Target, a dinitrogenase iron-molybdenum cofactor biosynthesis domain-containing protein from bacteria: MKIVIISKAEYVAPRFDLATEVTIYSVISGRTKGEPRTVLLPGPSGDDLCGLILKEDANMIVCGGIEEEHYQYLVWKKIKVVDRVIGKTADVLSLALAGNLQAGAIVRGEVDGGSEK

Starting binder, a 124-residue nanobody: QVQLVESGGGLVQTGDSLRLSCAASGRIDSRYWMGWFRQAPGKERELVAAIRWGAGLTYYADFAKGRFTISRDNAKNMLYLRMSSLKPEDTAVYYCAASGKRGPPFKISLYAYWGQGTQVTVSS

Predicted starting complex, target first:
């Protein structure tokens, strides 16, 4: 199983169509296997990013905002899309591995001042 | 405005291969789809395959996967459909279509420009 996080450094990238980096995780029995692999695009292109996701045989992607046309294309290709996610890739990955990551998730590492969101 | 002219249809036997061509006149946006649709007698028009004009991303209907290949030549403004392992149920009029906007390739409402169609008949 492969999970692809559309990333910007240590965070989920805010915009799918502006991202130039993906992090690819090979997952066996709910655990990552080996080191994650980072792939860079030469420039932002939602179409090229879709092509990369397909080339990598992704089963699931995690991203921030994504335009409807790219969303529908990936779903048609039988790729699970968990969109509108905010958070650090490590925290987001942990939730995904546990089956607890939902579209629209705001994933926080720490509580600020007694309010949580 | 885009005008589309199909060619390459005909009568073939089960198991044969056939290549359809579509000549496009006018500019096709690199982020738009071109596609092949088909309509059998008494049935609704259905997508066979589509290709993203610039990036070359493809979409195939389930019945077409593994048997049909869509391709394009941007320099010649040509769209192609190679059909192999043809079956009698593939008998239909095949249409070339170009989208007028960005969107999902499987939605027929996306496609603003249509050719006249070319008949493909597959005998048993």

The target's site is mostly helical, with acidic D47, E67 and E69, aromatic Y73 and W76, and basic K77. The nanobody meets it through its binding loops, CDR1, CDR2 and CDR3. Numbering runs sequentially along each chain, not by an antibody scheme. All complexes here are modelled, so every binding outcome is a prediction rather than a measurement.

Problem: The binder's A55, in CDR2, rests against the target's D47. What does A55H do?

Solution: Computed binding goes down, and the mutation is dropped. The variant has no reliable pose, but histidine may be too bulky or polar here.

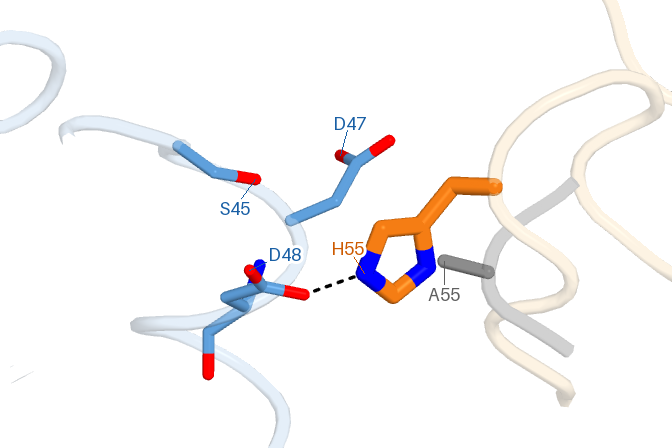
A55H near the target's S45, D47 and D48, with the old side chain gray, the new one orange and target residues blue. In every panel, a dashed line is a polar contact in that particular model; the text counts only contacts that most of the models share.

Problem: In CDR3, the backbone of G103 hydrogen-bonds to the target's E69. How does G103R fare?

Solution: The modelled interaction gets weaker, so glycine stays. The new contacts are uncertain. Although arginine complements an acid, this loop may need glycine's small size or flexibility.

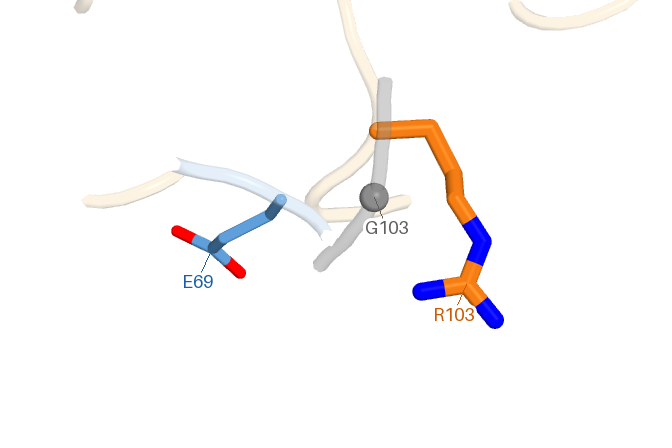
G103R beside the target's E69.

Problem: L57, in CDR2, lies against the target's D47 and Y73. What follows from L57D?

Solution: Computed binding falls sharply, and leucine is kept. No clear pose emerges. Aspartate probably gives up nonpolar contact with Y73 while repelling D47.

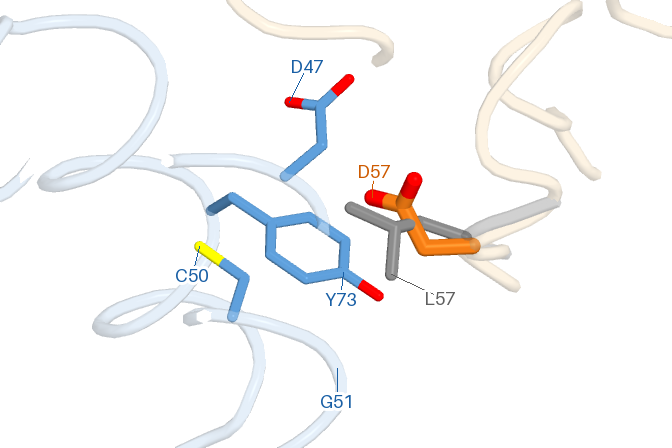
L57D overlaid on the earlier pose, near the target's D47, C50 and Y73.

Problem: R52, in CDR2, leans on the target's D47 and forms salt bridges with both D47 and E69. What happens with R52N?

Solution: The modelled interaction is much weaker, leaving the starting sequence as the best design so far. The variant's placement is uncertain, but a short, neutral amide cannot make those salt bridges, which likely explains the loss.

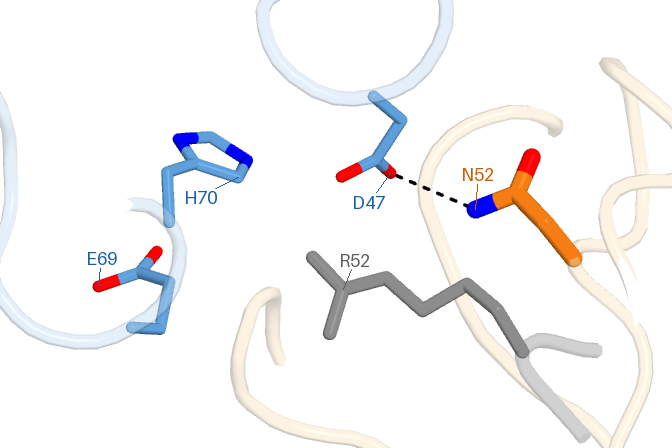
R52N with the target's D47, E69 and H70.

Problem: P104, in CDR3, only grazes the target's E69. What is the effect of P104V?

Solution: Computed binding goes up, and P104V joins the best design so far. Valine sits against the target's Q72. Its branched side chain may reach surface that proline misses, and removing the ring may also relax the loop.

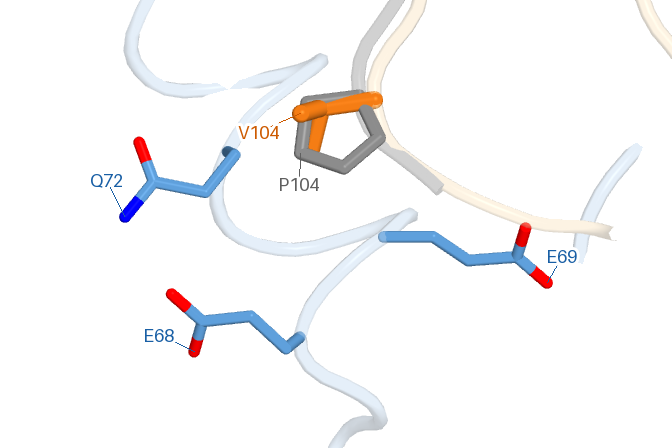
P104V near the target's E68, E69 and Q72.

Problem: The binder's A55 still touches the target's D47. How does A55S compare?

Solution: Computed binding drops steeply, so alanine remains. There is no dependable pose to explain this. Serine is scarcely larger than alanine, which suggests that polarity matters here.

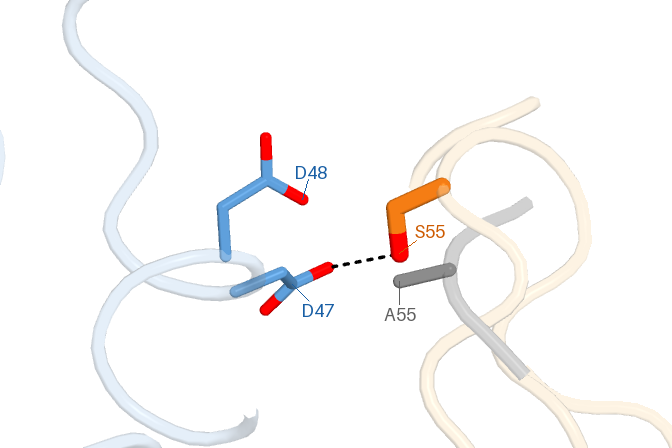
A55S beside the target's D47 and D48.

Problem: Y59, in CDR2, lies against the target's W76. What does Y59K do?

Solution: The modelled interaction gets far weaker, and this step is discarded. The contacts are unresolved, but lysine may bring an unfavorable positive charge near the target's K77.

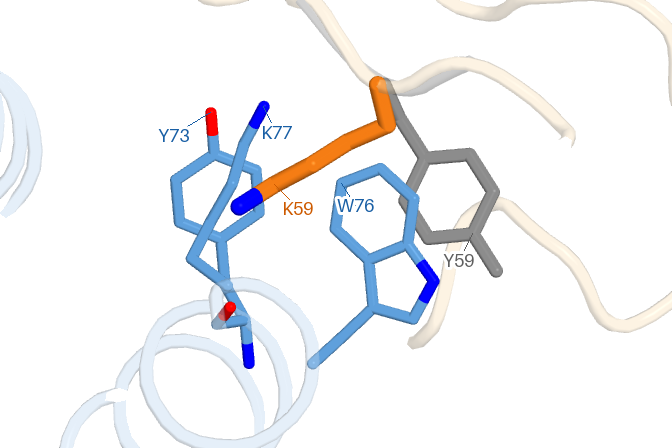
Y59K overlaid on the earlier pose, with the target's Y73, W76 and K77.

Problem: The binder's L57 now touches the target's D47, C50 and Y73, while its G103 backbone hydrogen-bonds to the target's E69. What comes of L57I/G103L?

Solution: Computed binding goes down a long way, and neither mutation is kept. No trustworthy pose results. Altered branching at 57 or added bulk at 103 could be responsible, and this step cannot separate them.

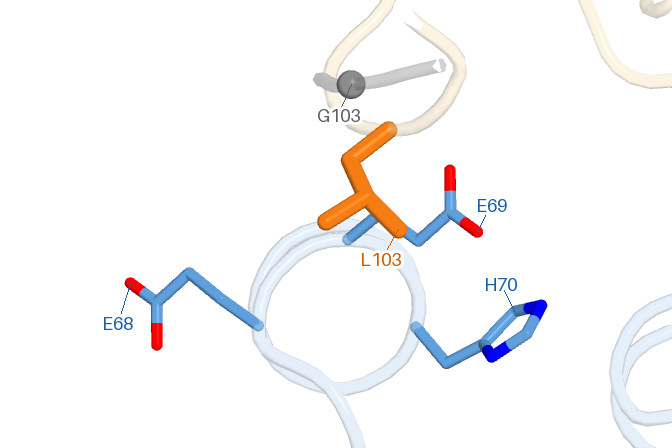
G103L overlaid on the earlier pose, near the target's E68, E69 and H70.

Problem: With the binder's L57 against the target's D47, C50 and Y73, how does L57Y fare?

Solution: A much weaker modelled interaction leaves leucine in place. The variant cannot be placed with confidence, though a large ring with a polar hydroxyl plausibly fits poorly in leucine's space.

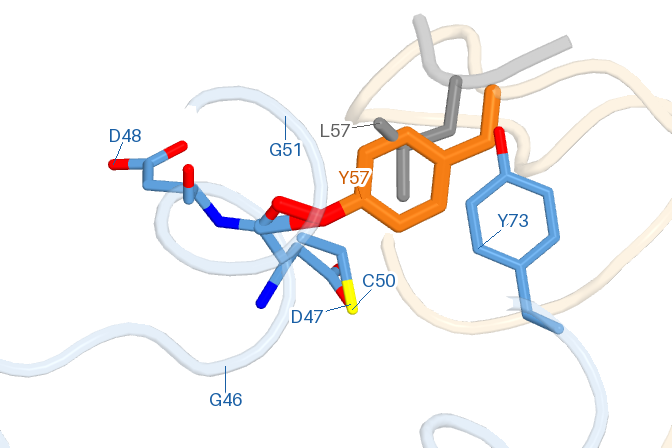
L57Y among the target's D47, C50, G51 and Y73.

Problem: The binder's Y59 contacts the target's W76. What happens when Y59F removes its hydroxyl?

Solution: Computed binding is about the same, and the best design so far keeps tyrosine. Phenylalanine also rests on W76, so the hydroxyl appears to contribute little.

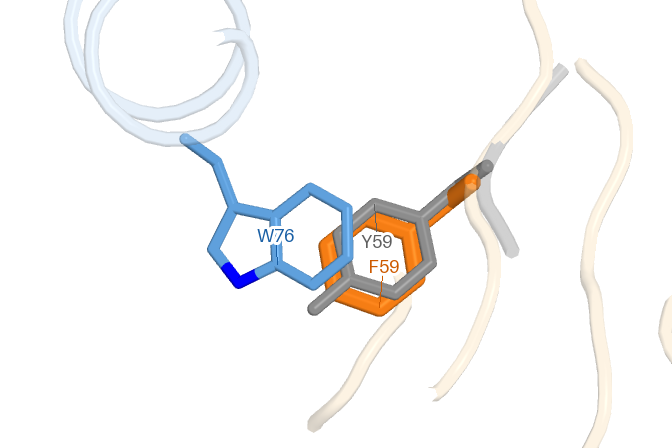
Y59F beside the target's W76.

Problem: The binder's R52 touches the target's D47 and pairs its charge with D47 and E69. What does R52K do?

Solution: The modelled interaction gets stronger, and R52K is carried forward with P104V. Lysine retains the packing and both salt bridges, although the binder's G103 loses its hydrogen bond to E69. The contacts do not explain the gain; perhaps lysine's compact charged tip fits better between the acids.

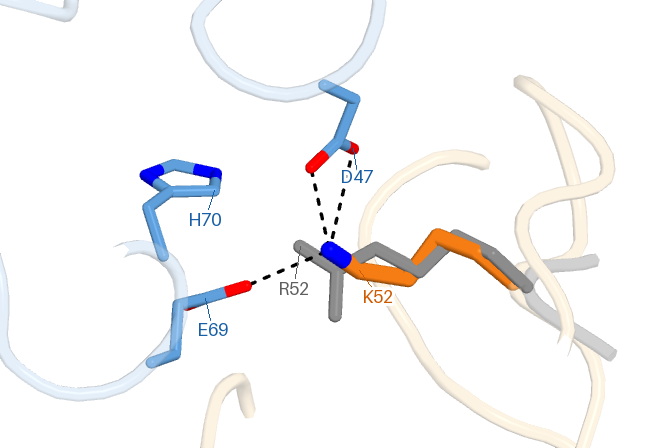
R52K with the target's D47, E69 and H70.

Problem: The binder now carries K52, and its A55 still rests on the target's D47. How does A55S fare in this setting?

Solution: Computed binding again falls sharply, and alanine stays. Serine keeps the D47 contact and adds a hydrogen bond to it. Elsewhere, the binder's Y59 gains contact with the target's Y73 and K77, and the binder's K65 approaches K77. That like-charge pairing, or the cost of stripping water from serine, may outweigh the added contacts.

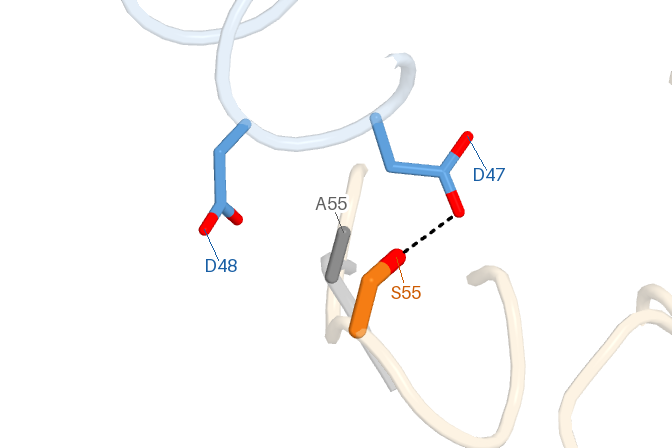
A55S near the target's D47 and D48.

Problem: R102, in CDR3, forms salt bridges with the target's E67 and E69 and lies along E69. What follows from R102M?

Solution: The modelled interaction weakens, so arginine is retained. Methionine instead touches the target's D47 and Y73, with a backbone hydrogen bond to D47. These contacts apparently do not repay the lost salt bridges.

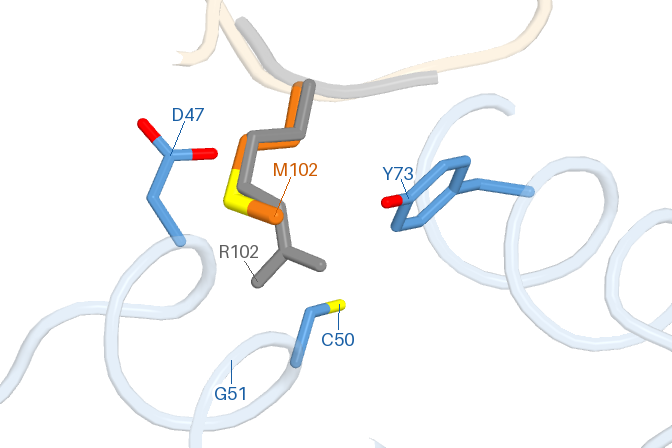
R102M with the old binder overlaid on the new pose, near the target's D47, C50 and Y73.

Problem: The binder's R102 pairs with the target's E67 and E69. What is the effect of R102D?

Solution: Computed binding goes far down, and the mutation is set aside. The pose is uncertain, but reversing the charge probably turns attraction to both glutamates into repulsion.

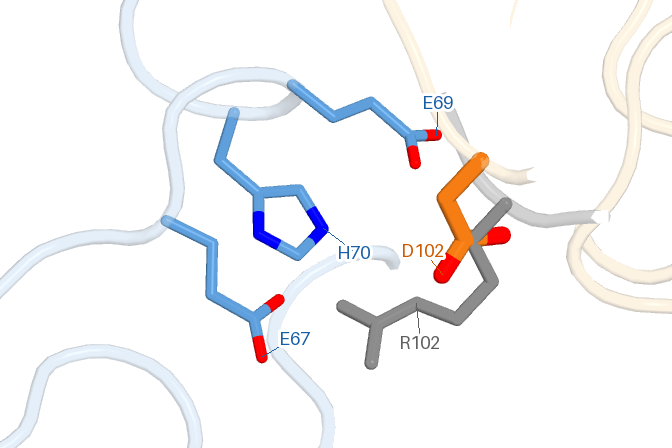
R102D with the target's E67, E69 and H70.

Problem: The binder's K52 rests on the target's D47 and bridges D47 and E69. How does K52G compare?

Solution: The modelled interaction becomes much weaker, so lysine stays. No reliable pose is found. Like asparagine, glycine offers the acids no positive charge, which is the likely shared defect.

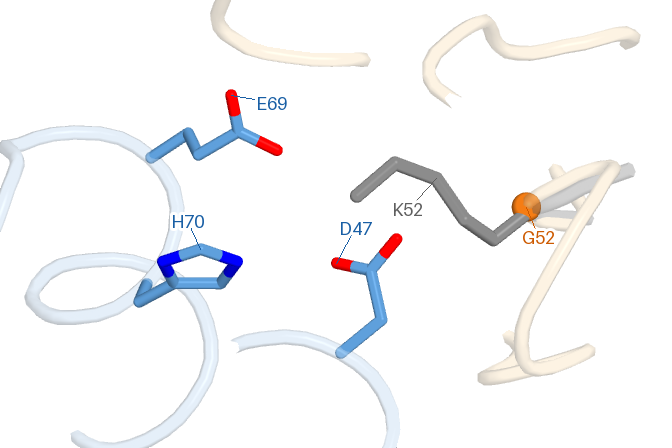
K52G overlaid on the earlier pose, near the target's D47, E69 and H70.

Problem: R31, in CDR1, only brushes the target's D47 and E69, while the binder's Y59 lies on the target's W76. What comes of R31Y/Y59G?

Solution: Computed binding rises greatly, and both mutations are kept. Y31 has no consistent target contact, and G59 just grazes the target's W76 and K77. However, the binder's framework L47 and CDR3 P105 now meet W76, and its F106 meets the target's Q72. Removing the ring at 59 may let these residues close in, but neither mutation is tested alone, so the credit belongs to the pair.

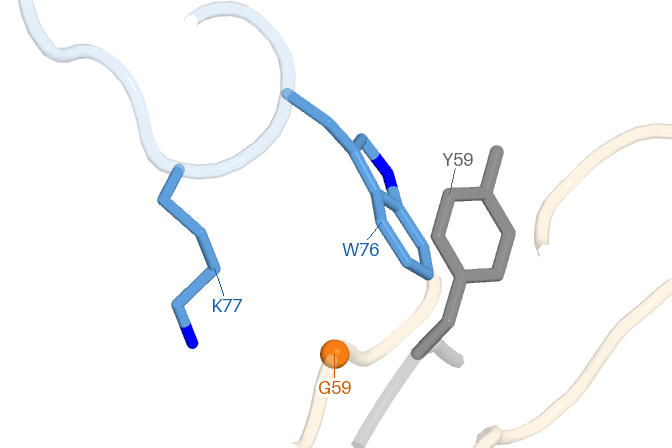
Y59G beside the target's W76 and K77.

Problem: In the best design so far, R102 forms a salt bridge with the target's E69. What does R102N do?

Solution: Computed binding drops heavily, and arginine remains. Asparagine makes no lasting contact with the target, probably because it lacks both the reach and the charge to engage E69.

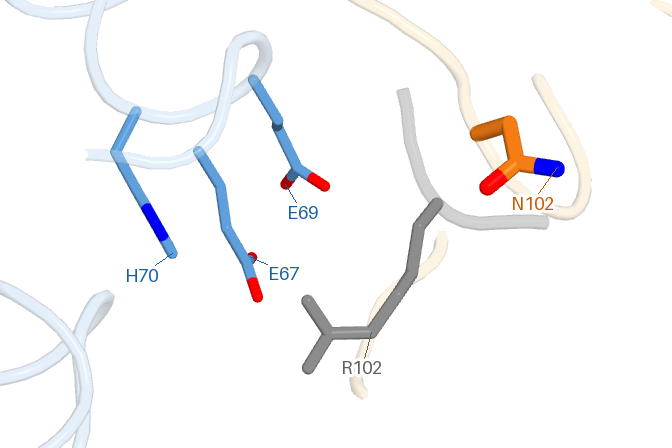
R102N near the target's E67, E69 and H70.

The best design overall carries R31Y/R52K/Y59G/P104V, and its modelled interaction is far stronger than the starting design's: QVQLVESGGGLVQTGDSLRLSCAASGRIDSYYWMGWFRQAPGKERELVAAIKWGAGLTGYADFAKGRFTISRDNAKNMLYLRMSSLKPEDTAVYYCAASGKRGVPFKISLYAYWGQGTQVTVSS

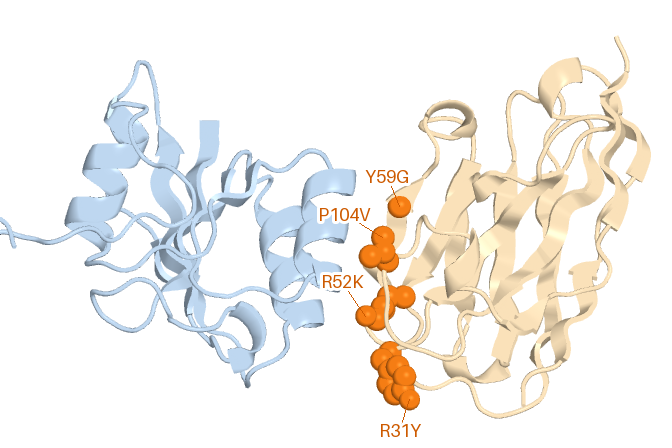
The whole final complex, with the target pale blue, the binder pale orange and side chains that differ from the start as orange spheres.

The predictions favor a binder that meets the target's acids with long, positive side chains: lysine at 52 for D47 and E69, and arginine at 102 for E69. They also favor alanine at 55 against the target's D47, and leucine at 57 against D47, C50 and Y73. The binder's W33 and T58, never varied, add hydrogen bonds: W33 to the target's E69 while resting on Y73, and the T58 backbone to Y73 and K77.

Around the target's Q72 and W76, the favored surface is nonpolar, supplied by the binder's L47, V104, P105 and F106. A ring at binder position 59 appears dispensable, since glycine does well there, at least alongside Y31. On the binder, the predictions argue against losing the positive charge at 52 or 102, polar replacements at 55, aspartate or tyrosine at 57, lysine at 59 and arginine at 103.